# Fitting a minibinder to a Methanobrevibacter aldolase-family protein

The surface this binder covers is a patchwork of strands, loops and short helical stretches, with nonpolar side chains lying among polar and charged ones. It belongs to the target, a class II aldolase/adducin family protein from Methanobrevibacter.

Target sequence: MNDDVSKLIEVCNNIYDRQLVSGKSGNVSIRLGDYIAITPTLKPINGLNEKEIVLVDMDGNSLTNGDPSSEVGMHLGIYKKRDDINAIIHTHSPYATGFSFNYEKLKILEDYSKFYNINLSSVDYENPGSKELALKASEKIIKNDALILKKHGILCAGKNLKETESLIIFIEESAKTKFISIMLNSVKDIE

Starting sequence of the 63-residue binder: MARARREFRSLSRAEKEQALRRLRAIRDGIDLAREAFNEEVEGPETDEEVEAYIAILEELLRQ

Co-folded model of the target and the binder:
Amino acid sequence: MNDDVSKLIEVCNNIYDRQLVSGKSGNVSIRLGDYIAITPTLKPINGLNEKEIVLVDMDGNSLTNGDPSSEVGMHLGIYKKRDDINAIIHTHSPYATGFSFNYEKLKILEDYSKFYNINLSSVDYENPGSKELALKASEKIIKNDALILKKHGILCAGKNLKETESLIIFIEESAKTKFISIMLNSVKDIE
Amino acid sequence: MARARREFRSLSRAEKEQALRRLRAIRDGIDLAREAFNEEVEGPETDEEVEAYIAILEELLRQ
């Protein structure tokens, strides 16, 4: 149990160091039986200690003293839809999120991900922390490994923290590569 | 057990409900719940003590 929480904290530090989140953005959770351990609200996710991680039951009751992420409803909704998901990572990944502001370019990123056997789809904008976002995300995750939350961020769900971390890093790196490729192909040489 | 019942009786209803949720999670093997429980009261050391604490709190909450 404490080993799982230590790994959660390490992943939080890694995604922070990779600049997938900034300030107080981002949230990470793991499934622990019929409960989840999730990052707290209103705190940067880097440098967390074990006491700051919030234990929540599937009804949304916090069992530790901290307040869970404002996205806890989205995390719980996803865990209820997919028994094979044991880790969820949500970031504001600037390149992947940036694609969500252009519908045609977002489709390019989704198609690129499929080439690598990654099921990436998108969810129309809903207010962060809202029940509407949680419902849409939990419905879309049924057939996908990752979701672009349009104009907000991205979410990855996987069987464990390590694979989920690898996936969310890969999606942002892929978005960066595609952004650079599109920009280079758009610039005309001037003689 | 008499000491545990006395300690639980002194808790508010909300505190009893939280203690019960934590004990059920401890029974399910969740270490975070044990750490949270032990910050408030001296915690159970055996599975039998966990079940006994749960039974006491369930009884007190039926009032």

All structures and binding effects here are computed, and only experiments could confirm them. Each candidate makes two replacements in the binder and is compared with the baseline, the best design so far.

## 1. Positions 31 and 32

On binder helix 3, Asp31 touches target Met1, and Leu32 touches target Val5 and Leu55. Does binding survive glutamate in place of Asp31 and isoleucine in place of Leu32?

Yes, it is predicted to stay about the same, and the baseline stands. Glu31 only grazes target Asn2, while Ile32 keeps the old contacts and adds Asn2. Both replacements preserve the original chemistry, which probably explains the tie.

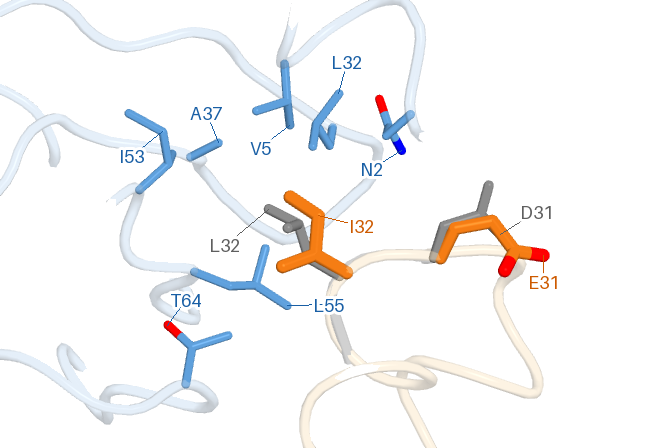
Glu31 and Ile32 near target Asn2, Val5 and Leu55, with old side chains gray, new ones orange and target residues blue. The close-ups each come from a single predicted structure, whose polar contacts are dashed; only those that persist from model to model count as bonds in the text.

## 2. Positions 21 and 31

Arg21, on binder helix 2, lies against target Asn61 and Leu63, and Asp31 against target Met1. Do aspartate in place of Arg21 and alanine in place of Asp31 raise, lower or preserve binding?

They lower predicted binding sharply, leaving no reliable placement for the binder. Aspartate lacks arginine's reach and reverses its charge, but either replacement could be responsible.

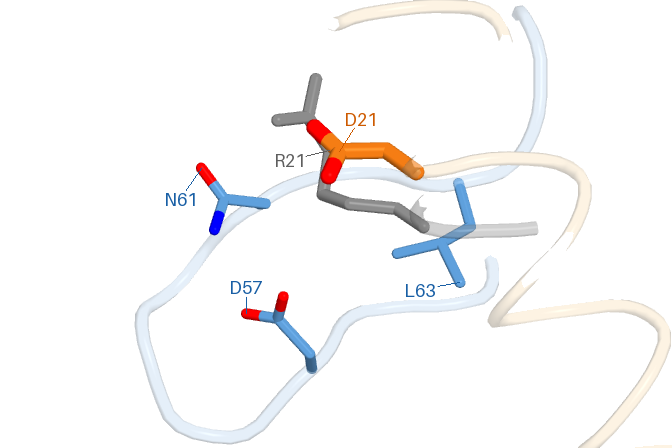
Aspartate in place of Arg21, laid onto the earlier pose, near target Asp57, Asn61 and Leu63.

## 3. Positions 31 and 35

Binder Asp31 touches target Met1, while Glu35 sits near the like-charged target Glu50. Do tyrosine in place of Asp31 and leucine in place of Glu35 favour or disfavour binding?

They favour it in the prediction, and both enter the baseline. Tyr31 rests against target Asn2 and Glu50, hydrogen-bonding to the latter, and Leu35 lies along target Glu50 and Lys51. Binder Glu39 also gains contact with Lys51, and Glu40 a hydrogen bond to target Asn65. Relieved repulsion and added packing probably help, though their shares are unknown.

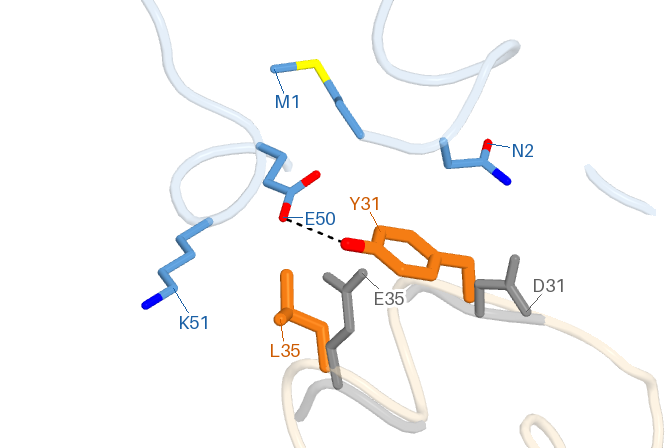
Tyr31 and Leu35 near target Met1, Asn2, Glu50 and Lys51.

## 4. Positions 21 and 35

Binder Arg21 meets target Asn61 and Leu63, and Leu35 meets target Glu50 and Lys51. Would threonine in place of Arg21 and isoleucine in place of Leu35 compromise the hold?

Very likely: the candidate is predicted to be far worse, and its position is uncertain. Both newcomers branch close to the backbone, which may suit these helices poorly.

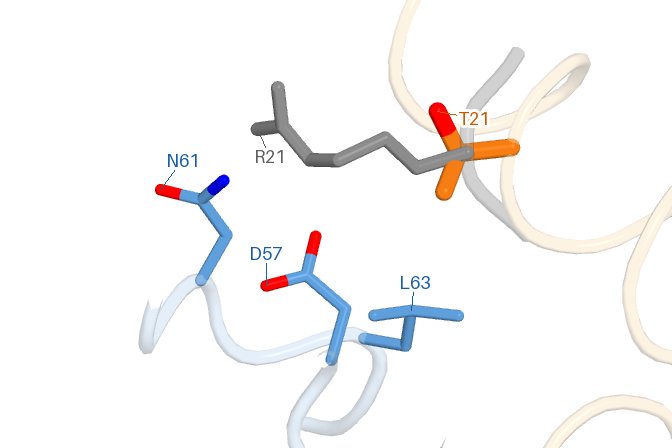
Threonine in place of Arg21 near target Asp57, Asn61 and Leu63.

## 5. Positions 18 and 60

Binder Gln18 hydrogen-bonds to the backbone of target Ser62, while Leu60, on helix 4, has no lasting target contact. With leucine in place of Gln18 and glutamate in place of Leu60, is the binder tighter or looser?

Tighter, by prediction, and both are carried forward. Leu18 trades the hydrogen bond for contact with target Leu63, plausibly sheltering nonpolar surface from water. Glu60 stays off the interface, though an indirect contribution remains possible.

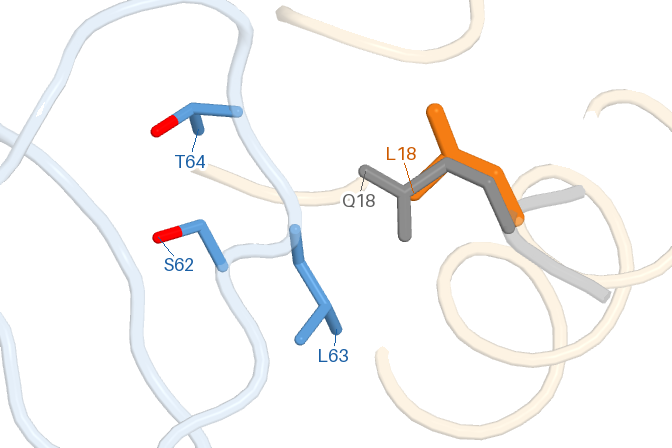
Leucine in place of Gln18 near target Ser62, Leu63 and Thr64.

## 6. Positions 36 and 40

Binder Ala36 sits against target Thr64, and Glu40 brushes target Asn65. Does binding survive glycine in place of Ala36 and alanine in place of Glu40?

No, predicted binding weakens greatly. Gly36 makes a backbone hydrogen bond to Asn65, while Ala40 loses touch. Binder Arg22 gains contact with Thr64 but loses a hydrogen bond to Asn65. Binder Tyr31 and Leu32 lose their packing with target Glu50 and Val5, respectively. Glycine may loosen helix 3.

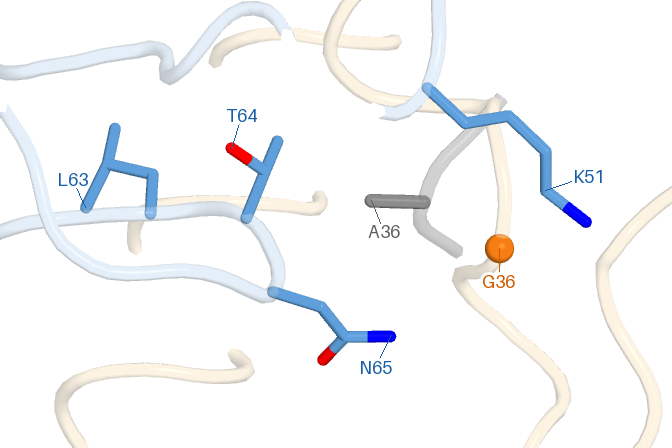
Glycine in place of Ala36 near target Leu63, Thr64 and Asn65.

## 7. Positions 35 and 39

Binder Leu35 covers target Glu50 and Lys51, and Glu39 forms a salt bridge with that lysine. Which way do glutamate in place of Leu35 and tyrosine in place of Glu39 move binding?

Steeply down, in the model. Glu35 again faces a like charge, and Tyr39 finds no steady partner. Binder Asp28 gains packing with target Tyr35, but binder Leu32 loses target Ile53. Restoring repulsion while removing an attraction probably explains the drop.

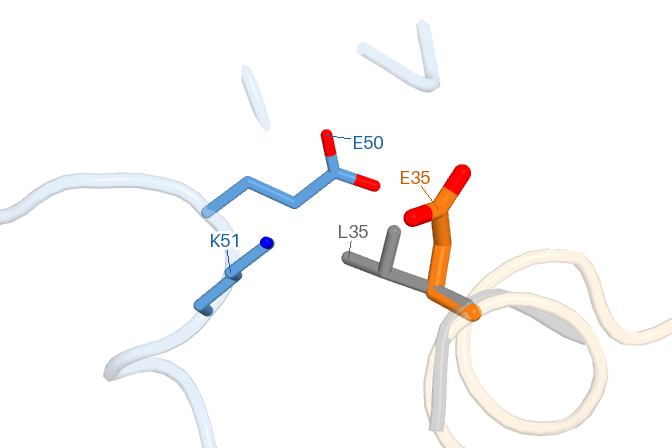
Glutamate in place of Leu35 near target Glu50 and Lys51.

## 8. Positions 15 and 31

Binder Glu15 has no regular target contact, whereas Tyr31 engages target Asn2 and Glu50. Is binding favoured by aspartate in place of Glu15 and proline in place of Tyr31?

It is predicted to be strongly disfavoured. Asp15 remains uninvolved and Pro31 keeps only Asn2, although binder Asp28 gains packing with target Tyr35. Lost contact with Glu50 may contribute, as may proline's rigid backbone.

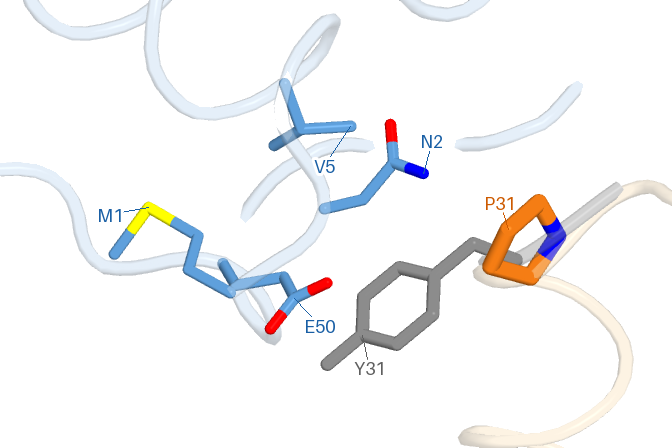
Proline in place of Tyr31 near target Asn2 and Glu50.

## 9. Positions 25 and 31

Binder Ala25 nestles against target Tyr35, and binder Tyr31 reaches target Asn2 and Glu50. Would phenylalanine in place of Ala25 and serine in place of Tyr31 endanger the hold?

Yes, the predicted hold is much poorer, with no dependable arrangement. Phenylalanine may crowd target Tyr35, and serine may be too short to reach Glu50.

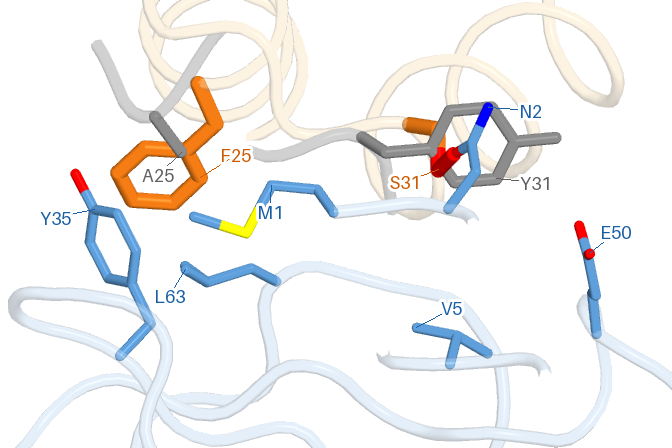
Phe25 and Ser31 near target Asn2, Tyr35 and Glu50.

## 10. Positions 25 and 35

Binder Ala25 touches target Tyr35, and binder Leu35 touches target Glu50 and Lys51. Do arginine in place of Ala25 and alanine in place of Leu35 make a tighter or looser binder?

A far looser one is predicted, and it cannot be placed reliably. The pair may add bulk where space is scarce while removing it where packing helps.

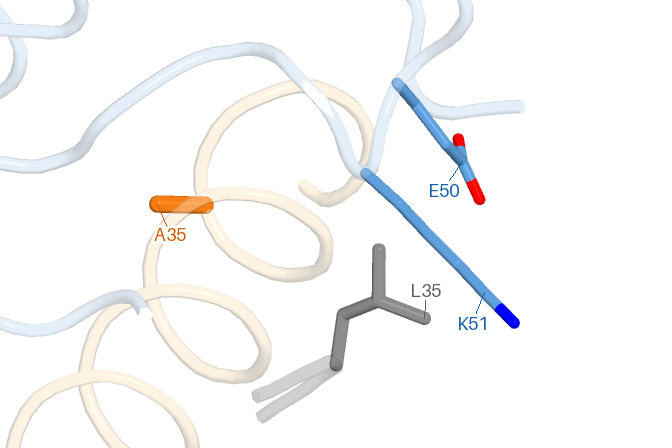
Alanine in place of Leu35, laid onto the earlier pose, near target Glu50 and Lys51.

## 11. Positions 30 and 31

Ile30, in a binder loop, contacts the target's Leu32, Tyr35 and Leu55, while binder Tyr31 meets target Asn2 and Glu50. Does binding come through intact with tryptophan in place of both Ile30 and Tyr31?

No, computed binding falls heavily, and no convincing complex emerges. These large rings may not fit, and tryptophan lacks tyrosine's hydroxyl.

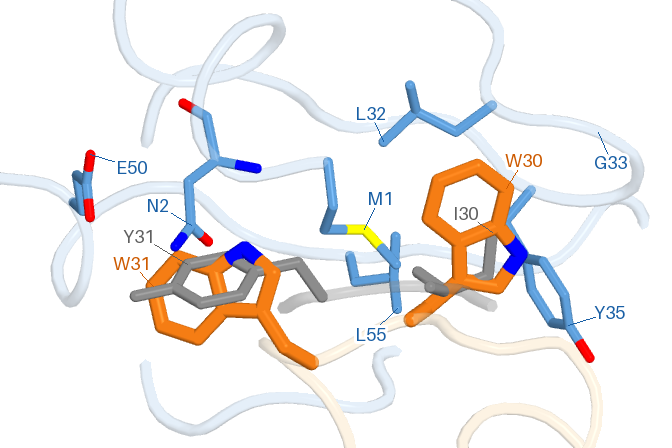
Trp30 and Trp31 near target Asn2, Leu32, Tyr35, Glu50 and Leu55.

## 12. Positions 28 and 41

Binder Asp28 hydrogen-bonds to target Tyr35, while Val41, in a loop, makes no consistent target contact. Do alanine in place of Asp28 and phenylalanine in place of Val41 raise, lower or preserve binding?

They raise predicted binding, and both join the baseline. Neither new residue touches the target steadily, so contacts do not explain the gain. Asp28 lay near target Asp34 in the starting design, so removing its charge might help.

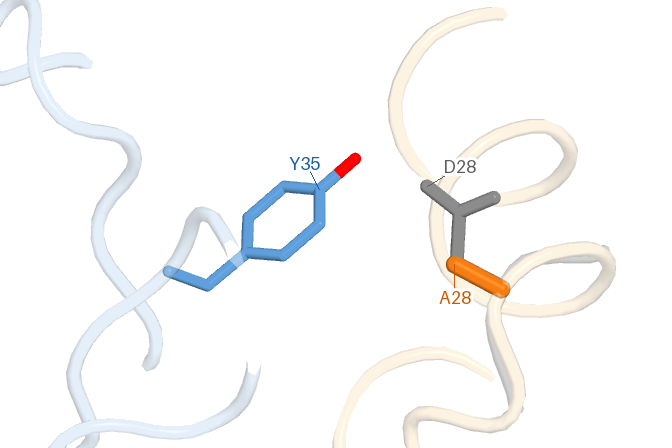
Alanine in place of Asp28 near target Tyr35.

## 13. Positions 25 and 35

Binder Ala25 still adjoins target Tyr35, and binder Leu35 target Glu50 and Lys51. Do phenylalanine in place of Ala25 and valine in place of Leu35 favour binding?

They heavily disfavour it in the calculation, which finds no trustworthy pose. Crowding at 25 is again plausible, as is valine's shorter reach.

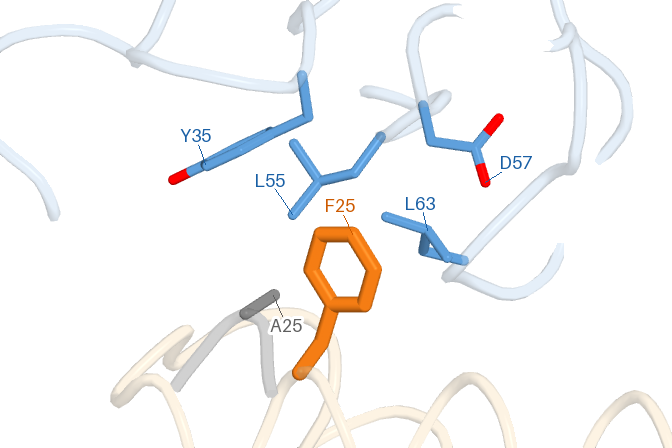
Phenylalanine in place of Ala25 near target Tyr35, Leu55 and Leu63.

## 14. Positions 22 and 33

Binder Arg22 lies against target Leu63 and hydrogen-bonds to its backbone, while Ala33 skims target Leu55. Would phenylalanine in place of Arg22 and serine in place of Ala33 compromise the hold?

Very probably: predicted binding is far weaker and the placement unresolved. Phenylalanine's ring cannot supply that hydrogen bond, though serine's polarity may also matter.

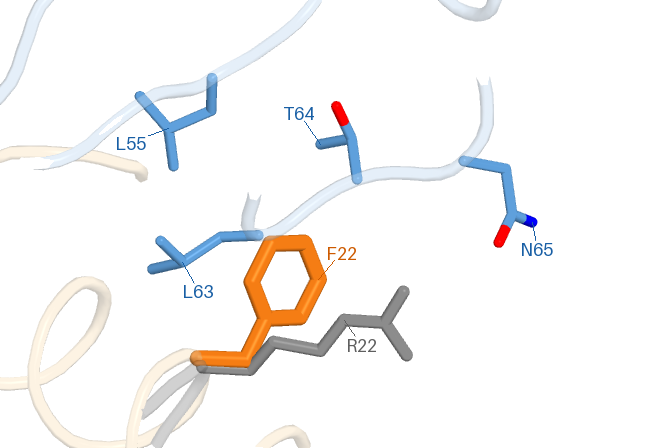
Phenylalanine in place of Arg22, laid onto the earlier pose, near target Leu63, Thr64 and Asn65.

## 15. Positions 32 and 39

Binder Leu32 sits among target Val5, Ile53 and Leu55, and Glu39 pairs with target Lys51. Is the candidate with asparagine in place of Leu32 and arginine in place of Glu39 tighter or looser?

Much looser, the model predicts, with no clear way to dock. A polar amide probably suits the nonpolar patch badly, and arginine would be expected to repel Lys51.

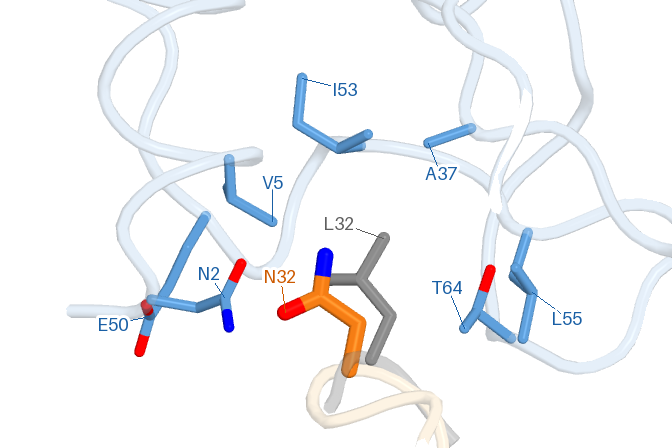
Asparagine in place of Leu32, laid onto the earlier pose, near target Val5, Ile53 and Leu55.

## 16. Positions 25 and 32

Binder Ala25 contacts target Tyr35, and binder Leu32 target Val5, Ile53 and Leu55. Does binding survive glycine in place of Ala25 and valine in place of Leu32?

No, it is predicted to weaken severely, leaving the pose in doubt. Glycine may destabilise helix 2. Since isoleucine was tolerated at 32, any cost of valine probably reflects size more than branching.

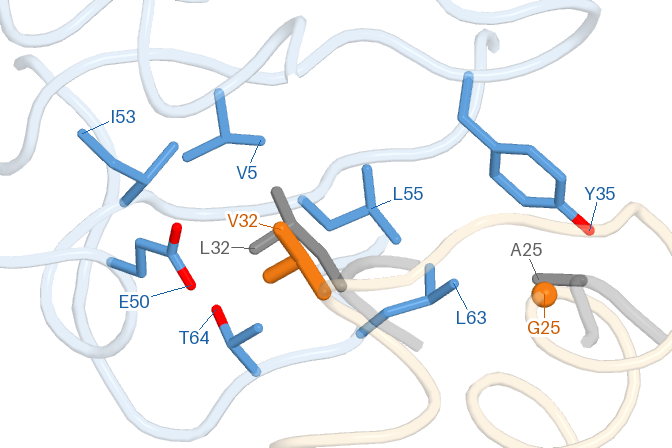
Gly25 and Val32 near target Val5, Tyr35, Ile53 and Leu55.

## What the target wants

The best design is candidate 12, which carries Leu18, Ala28, Tyr31, Leu35, Phe41 and Glu60. It is predicted to bind far better than the start, and its interface is modelled with confidence.

Final sequence: MARARREFRSLSRAEKELALRRLRAIRAGIYLARLAFNEEFEGPETDEEVEAYIAILEEELRQ

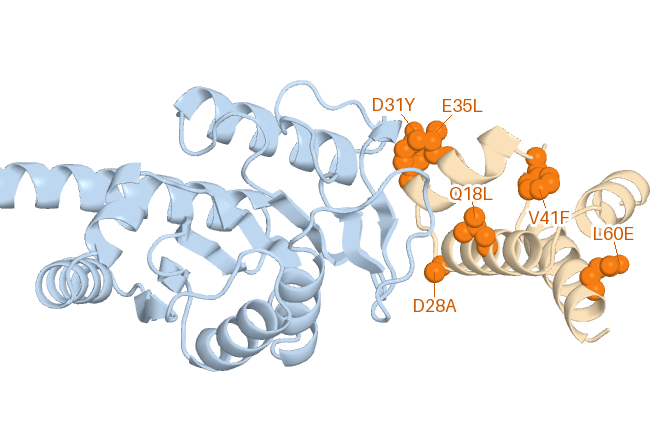
The final complex, with the target pale blue, the binder pale orange and side chains that differ from the start as orange spheres.

The predictions favour medium-sized nonpolar side chains at the centre: binder Ile30 against the target's Leu32, Tyr35 and Leu55, and leucine at binder position 32 against target Val5, Ile53 and Leu55. Around target Leu63, they favour Leu18 and the long arginines at 21 and 22, with Arg22 bonding to the target backbone. Alanine suits positions 25 and 36, facing target Tyr35 and Thr64. At target Glu50 and Lys51, the favoured binder residues are hydrogen-bonding Tyr31, uncharged Leu35 and salt-bridging Glu39.

The predictions discourage negative charge at 35, loss of the acid at 39, bulk at 25 or 30, shorter residues at 21, 32 or 35, and glycine in the contacting helices. Because replacements always come in pairs, each single-position preference remains an inference.